Biochemist: The target is a GFA family protein from Alphaproteobacteria, possibly just one domain of it: MTSEDAIHRGGCLCGACRFEARGAPTDTGYCHCRMCQRSSGAPAQTFALYPEDRFRYVAGTPSVYRSSDWGVREFCPVCGSQLAFRDADGVSLNTGCLDAPETMPPRRHIYCDSRIAWFDTADDLPRE

The starting design is a 69-residue minibinder: QETLGARHRRLMREAKELYPQLAQPDVASEFKDAIQPAFYALKKDNPGLSAPEFRERFMGEVAEYVASQ

Predicted starting complex, target first:
């Protein structure tokens, strides 16, 4: 048996948008880039990357903001929760939106050149 | 298998090794914002490039950016 059959569920604060992600993510991490900081309103965004064919919304239709030529940000139109970033690599769900976020810990920090100096974590993860 | 995001991060690191001035805190963020569109446009416009060919072209864009500063 493989973990590819596991279904990870999550959604927005108000419950209007719900999603499912199948199996293990391709990658997980903290993103310290300025776009992630501004879009979330937090010092970093934790994410889990999935191929498009392993992610779907099962309730509601998120609103879409094209934040760049290469990707869009998906959020709940009712409560504003930031749900995912979608680009050519797939769908990066925001792990804070998972029903069980403890199951998808980050593996690395990315775009640390933009890390806010007062924000740090107690880990030995790679910093890129 | 390297994702486009991972390739972007790797090539940004290699660019800063070639041009250490791009790693300065205030410069690094501006450099990222300026060059990231060229990275994704290169991939979109040239989907068949090998990884070495892609790197060569991307570093050409970086060199032009540095020269314009």
């Amino acid at each position: 048996m493989t973990s590819e059959d596991a279904i990870h569920r999550g959604g927005c604060l108000c419950g209007a948008c719900r999603f499912e992600a199948r199996g293990a993510p391709t990658d997980t991490g903290y993103c310290h880039c300025r776009m992630c900081q501004r879009s979330s309103g937090a010092p970093a965004q934790t994410f889990a990357l999935y191929p498009e064919d392993r992610f779907r919304y099962v309730a509601g239709t998120p609103s879409v903001y094209r934040s760049s030529d290469w990707g869009v940000r998906e959020f709940c139109p009712v409560c504003g929760s930031q749900l995912a970033f979608r680009d050519a690599d797939g769908v990066s769900l925001n792990t804070g939106c998972l029903d069980a976020p403890e199951t998808m810990p980050p593996r690395r920090h990315i775009y640390c050149d933009s890390r806010i100096a007062w924000f740090d974590t107690a880990d030995d993860l790679p910093r890129e | 298998q390297e994702t486009l995001g991972a390739r972007h991060r790797r090539l940004m690191r290699e660019a800063k090794e070639l041009y250490p001035q791009l790693a300065q805190p205030d410069v690094a963020s501006e450099f990222k914002d300026a060059i990231q569109p060229a990275f994704y446009a290169l991939k979109k416009d040239n989907p068949g490039l090998s990884a070495p060919e892609f790197r060569e072209r991307f570093m050409g864009e970086v060199a032009e950016y540095v020269a314009s500063q």

Where do they meet?

Structural biologist: The site includes the target's loop residues W70, D89, I110, Y111 and E128, with D113 and S114 in a helix. The binder's N-terminal end lies against D89. In its first helix, H8 and R9 meet Y111, while R9 also packs on I110 and forms a salt bridge with E128, and K16 forms another with D113. Its second helix runs past D113, Y111 and W70. All the structures and binding outcomes here are computed, and none has been checked by experiment.

Biochemist: In the first helix, H8 packs against the target's Y111 and hydrogen-bonds to it. Quick check on H8D: gain, loss, or wash?

Structural biologist: A predicted loss, with no reliable placement on the target. A short, charged aspartate is probably a poor substitute for a ring beside tyrosine.

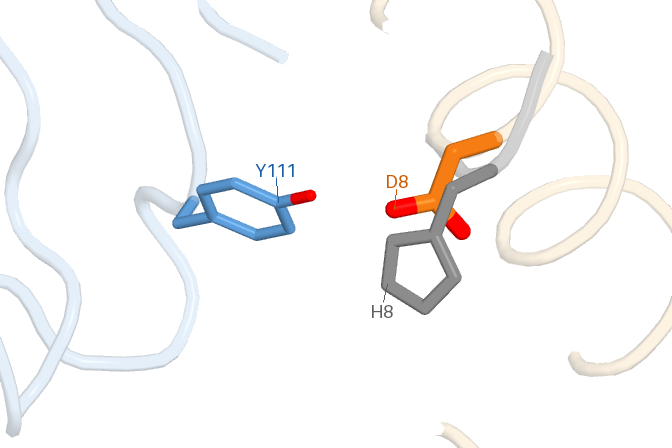
H8D laid onto the earlier pose near the target's Y111, with the old side chain gray, the new one orange and target residues blue. Each close-up shows one of several predicted models, with close polar atoms joined by dashes; the text follows the consensus of the predictions, so the two can differ.

Biochemist: L4 makes a backbone hydrogen bond to the target's D89, S29 grazes its R34 and S114, and Y40 rests on its W70. After L4K, S29T and Y40D, how well does this binder bind?

Structural biologist: Less well than before, by prediction, and its position becomes uncertain. Trading an aromatic partner of W70 for a carboxylate could be costly, but the three swaps can't be separated.

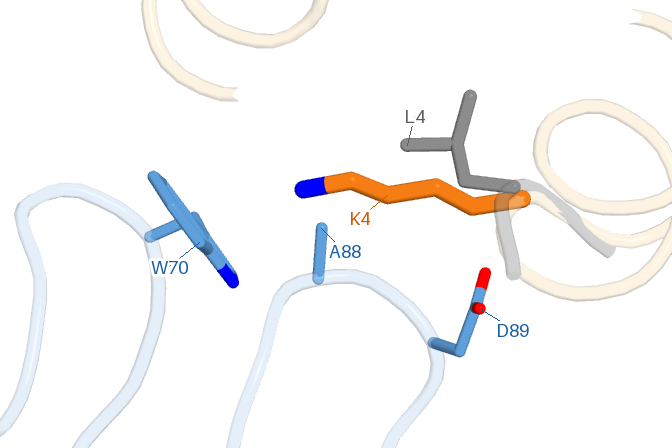
L4K laid onto the earlier pose, with the target's W70, A88 and D89.

Biochemist: Q36, in the second helix, also lies against the target's W70. Is Q36G harmful or helpful?

Structural biologist: Harmful, according to the prediction, which finds no convincing binding mode. Glycine leaves no side chain to cover the tryptophan and may loosen the helix.

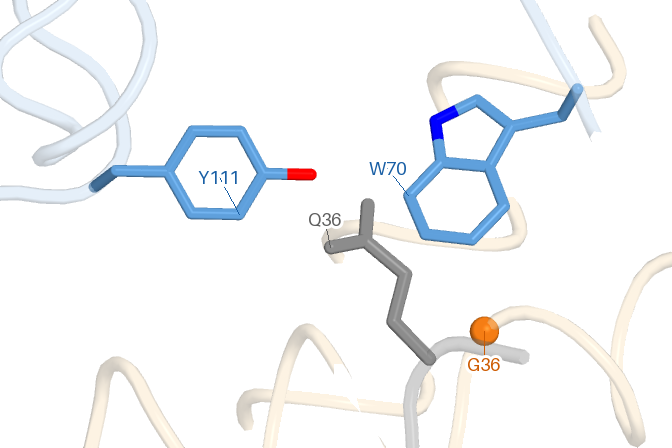
Q36G, with the target's W70 and Y111.

Biochemist: Could Q36Y, putting a ring in place of that same glutamine, weaken the interaction?

Structural biologist: Yes, it is predicted to, and the placement is again doubtful. With both glycine and tyrosine doing worse, I infer that this spot suits a slender, flexible side chain. The starting design remains the best so far.

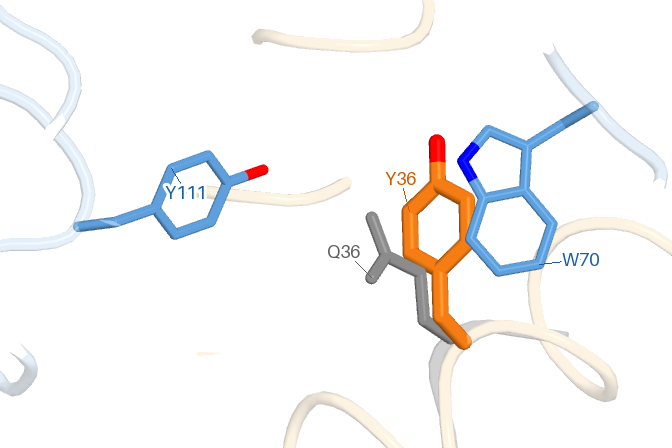
Q36Y, with the target's W70 and Y111.

Biochemist: L4 and G5 both make backbone hydrogen bonds to the target's D89, and A28 sits against its D113. Is binding diminished with L4N, G5Y and A28E?

Structural biologist: Yes, predicted binding is diminished, with no trustworthy arrangement of the pair. Tyrosine may crowd the backbone's approach to D89, and glutamate may repel D113, though no swap can be singled out.

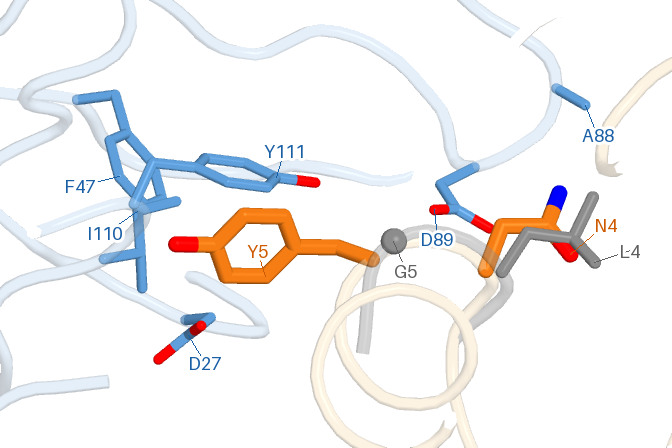
G5Y and L4N laid onto the earlier pose, with target residues including A88, D89, I110 and Y111.

Biochemist: A51, in the third helix, has no consistent contact with the target. How does A51D compare with the best design so far?

Structural biologist: It outperforms it in predicted affinity, so A51D is carried forward. The aspartate makes no consistent contact either, so the contacts don't explain the gain.

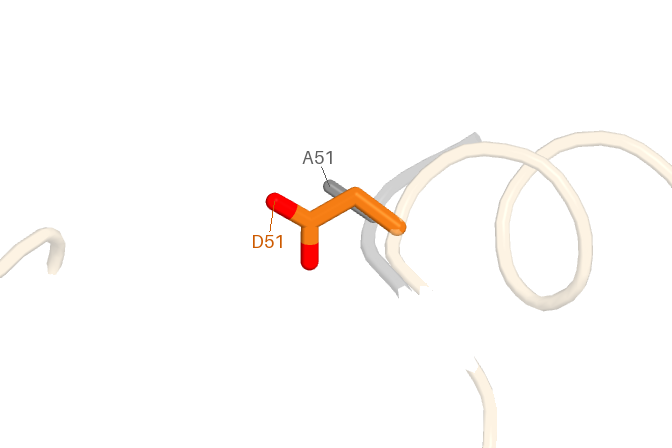
A51D, with no target residue close enough to be drawn.

Biochemist: E2 and M12 make no lasting target contacts, while K32 lies along the target's Y111. E2M, M12L and K32R: gain, loss, or wash?

Structural biologist: A computed loss. M2 stays clear of the target and L12 only brushes Y111. R32 keeps the Y111 packing and adds a salt bridge to the target's D113 and a hydrogen bond to its S114. That looks attractive, so the contacts don't account for the result.

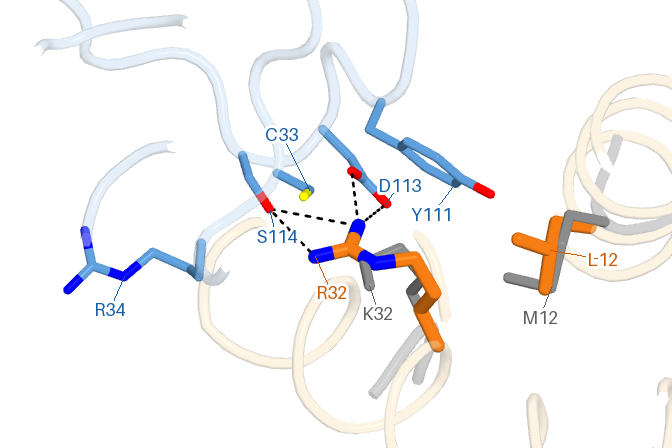
K32R and M12L, with target residues including Y111, D113 and S114.

Biochemist: Back to three contacts with the target: L4 at D89, H8 at Y111 and Q36 at W70. After L4H, H8W and Q36T, how well does it bind?

Structural biologist: Far less well, the prediction says, and it has no dependable pose. Tryptophan may be too large at position 8, and branched threonine is a poor helix former, but three parts of the interface change at once.

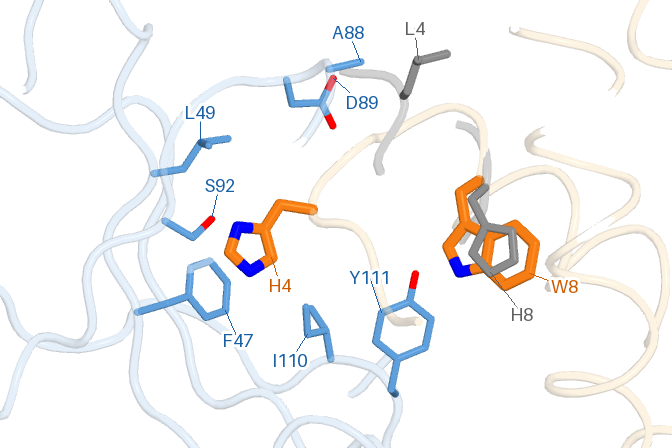
L4H and H8W laid onto the earlier pose, with target residues including D89, I110 and Y111.

Biochemist: In the A51D design, H8 still packs and hydrogen-bonds with the target's Y111, S29 hydrogen-bonds to its S114, and loop residue D26 has no regular contact. Are H8F, D26G and S29A together harmful or helpful?

Structural biologist: Very helpful in the prediction, and all three go into the best design so far. F8 packs on Y111, A29 lightly touches D113 and S114, and G26 stays away from the target. Two hydrogen bonds disappear, so neither seems essential. Phenylalanine may make a better nonpolar partner for tyrosine, alanine favors a helix and glycine can ease a turn, but the credit belongs to the set.

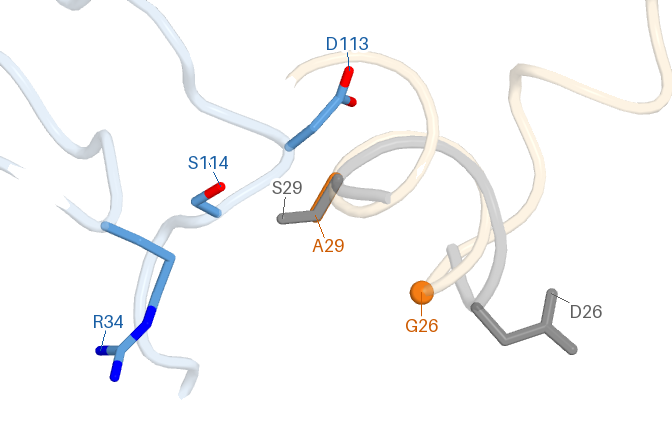
S29A and D26G, with the target's R34, D113 and S114.

Biochemist: F8 now rests against the target's Y111. Could F8Y weaken the interaction?

Structural biologist: Yes, it is expected to weaken it greatly, so F8 stays. Y8 still packs on Y111, so the contacts alone give no reason. Perhaps the added hydroxyl lacks room or loses water without finding a partner.

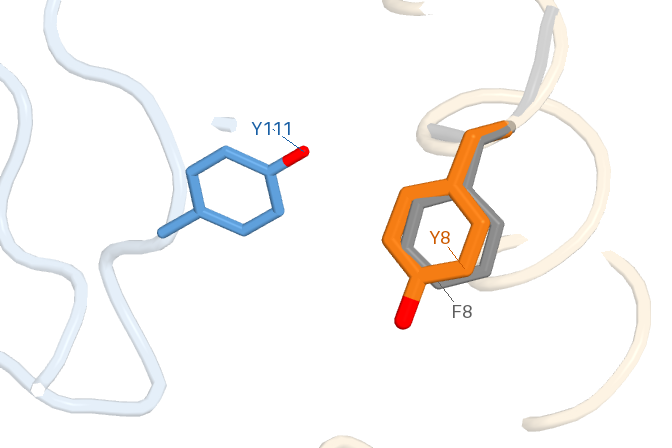
F8Y, with the target's Y111.

Biochemist: T3, in the N-terminal loop, packs against the target's D89. Is binding diminished in T3V?

Structural biologist: Yes, sharply in the prediction, and the binder can no longer be placed with confidence. Valine has nearly the same shape, with a methyl replacing the hydroxyl. That suggests polarity matters here, either beside the aspartate or in starting the first helix.

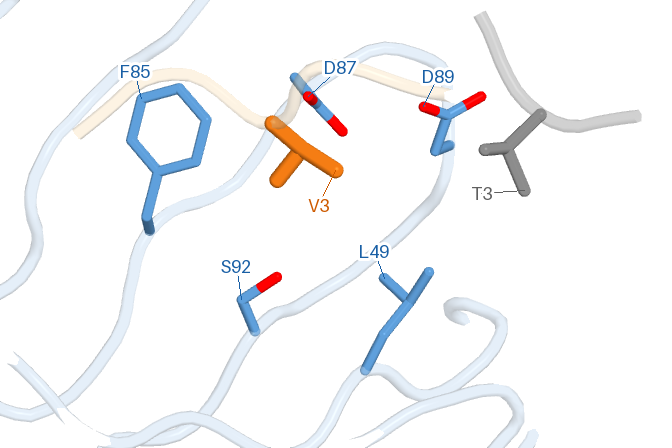
T3V laid onto the earlier pose, with target residues including L49, D87 and D89.

Biochemist: K32 lies on the target's Y111, while M12 and A38 make no steady contact. How does a design with M12L, K32N and A38S compare with the best so far?

Structural biologist: It comes out ahead in predicted affinity, and all three swaps are kept. N32 gives up the Y111 packing and hydrogen-bonds to the target's D113, against which A29 now packs. L12 skims Y111, and S38 stays out of the interface. A short amide may let the helix settle closer to D113, although K32N isn't isolated. M12L has now appeared in both a loss and a gain, so its own effect is unclear.

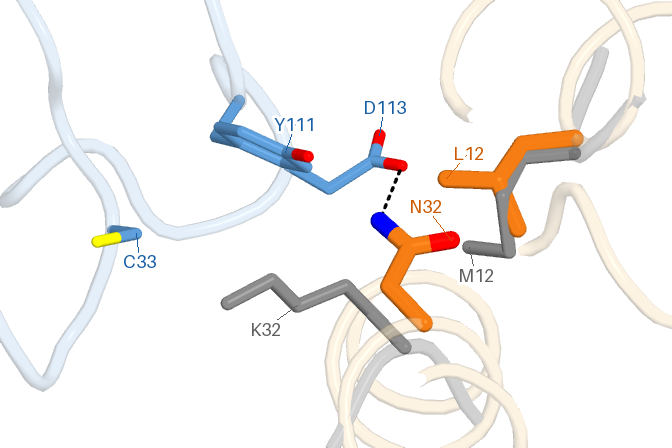
K32N and M12L, with the target's C33, Y111 and D113.

Biochemist: A28 and A29 both sit against the target's D113, and L4 has its backbone bond to D89. L4V, A28T and A29L: gain, loss, or wash?

Structural biologist: A large predicted loss, with no credible docking. Bulkier residues may push the second helix off D113, though valine could also disturb the start of the first.

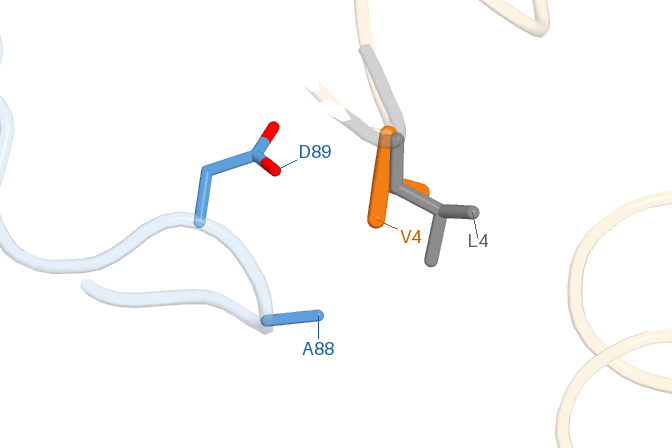
L4V, with the target's A88 and D89.

Biochemist: L4 bonds through the backbone to the target's D89, L12 just reaches its Y111, and Y40 leans on its W70. After L4N, L12E and Y40F, how well does it bind?

Structural biologist: Much less well, as modelled. N4 keeps the backbone bond and adds packing and another hydrogen bond to D89. F40 still packs on W70, and E12 barely meets Y111. Elsewhere, though, A29 and N32 both lose their contacts with the target's D113. Those may matter more than the additions at D89, but which swap disrupts them is unresolved.

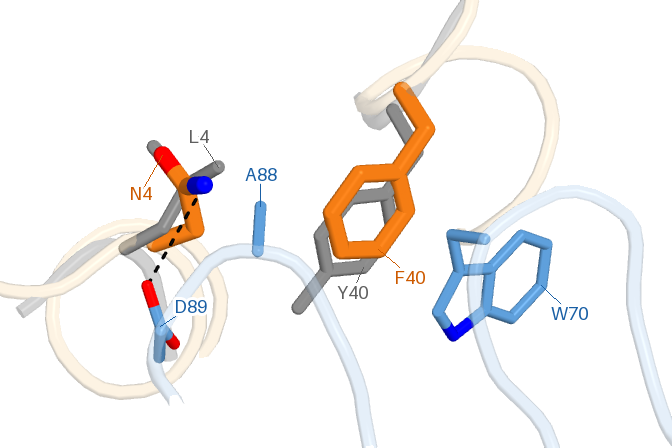
L4N and Y40F, with the target's W70, A88 and D89.

Biochemist: F8 packs on the target's Y111, A28 on its D113, and D33 glances off its R34. Are F8L, A28K and D33Q harmful or helpful?

Structural biologist: Very harmful as a group, by prediction, and the pose is uncertain. Leucine removes the ring, lysine may be too long despite its charge complementing D113, and glutamine gives up a possible attraction to R34. Any of these could contribute.

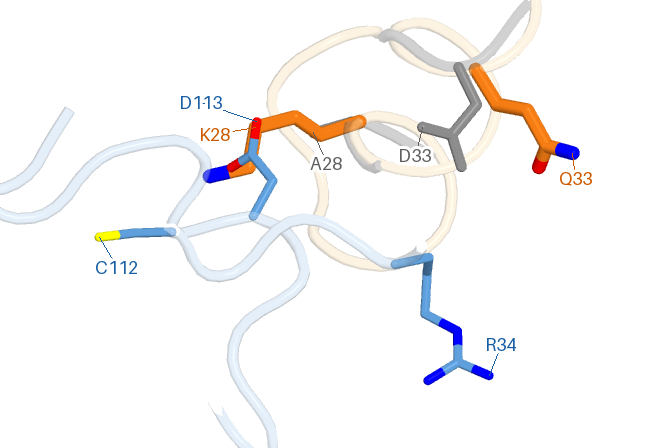
D33Q and A28K laid onto the earlier pose, with the target's R34, C112 and D113.

Biochemist: N32 hydrogen-bonds to the target's D113, while E2 and G60 have no stable contact. Could E2M, N32R and G60A weaken the interaction?

Structural biologist: Yes, the prediction is much weaker. R32 packs on the target's Y111 and hydrogen-bonds to its S114, but the D113 bond is gone. The binder's R9 also comes close to the target's R108, a like charge. M2 and A60 stay off the target. Both designs with R32 do worse, but both also carry E2M, so arginine can't take the blame alone.

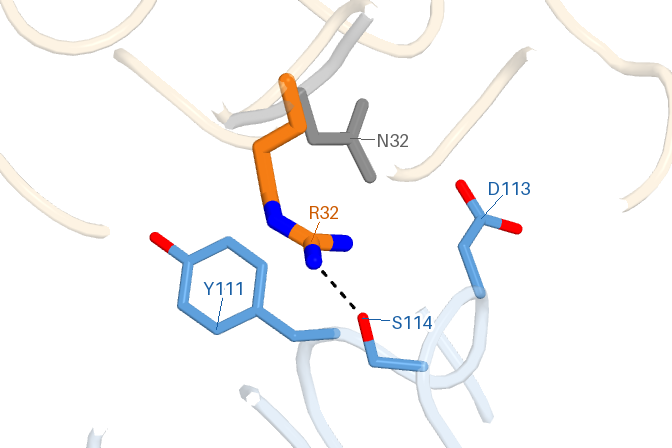
N32R, with the target's Y111, D113 and S114.

Biochemist: Which design is best overall?

Structural biologist: The one combining A51D, then H8F, D26G and S29A, then M12L, K32N and A38S. Its modelled interface is confident, and it is predicted to bind far better than the start.

Its sequence is: QETLGARFRRLLREAKELYPQLAQPGVAAEFNDAIQPSFYALKKDNPGLSDPEFRERFMGEVAEYVASQ

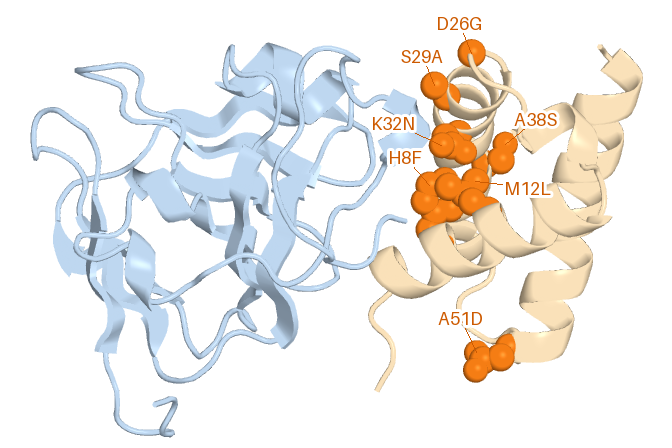
The final complex, with the target pale blue, the binder pale orange and side chains that differ from the start as orange spheres.

Biochemist: So what does this target want from a binder?

Structural biologist: At the target's D89, the predictions favor threonine at binder position 3, with L4 and G5 making backbone hydrogen bonds. At Y111, they favor phenylalanine at position 8. R9 packs on the target's I110 and Y111 and pairs with its E128, while K16 pairs with its D113, though neither binder residue is varied here. Also at D113, the favored arrangement has small alanines at 28 and 29 and a short hydrogen-bond donor, asparagine, at 32. Binder residues Q36, P37 and Y40 cover the target's W70.

The clearest things to avoid, from single swaps, are valine at 3, aspartate or tyrosine at 8, and glycine or tyrosine at 36. Replacing L4, enlarging 28 or 29, and putting arginine at 32 also look unfavorable, but only in combinations. The predictions seem to favor a close fit at Y111 and D113 over simply adding polar contacts.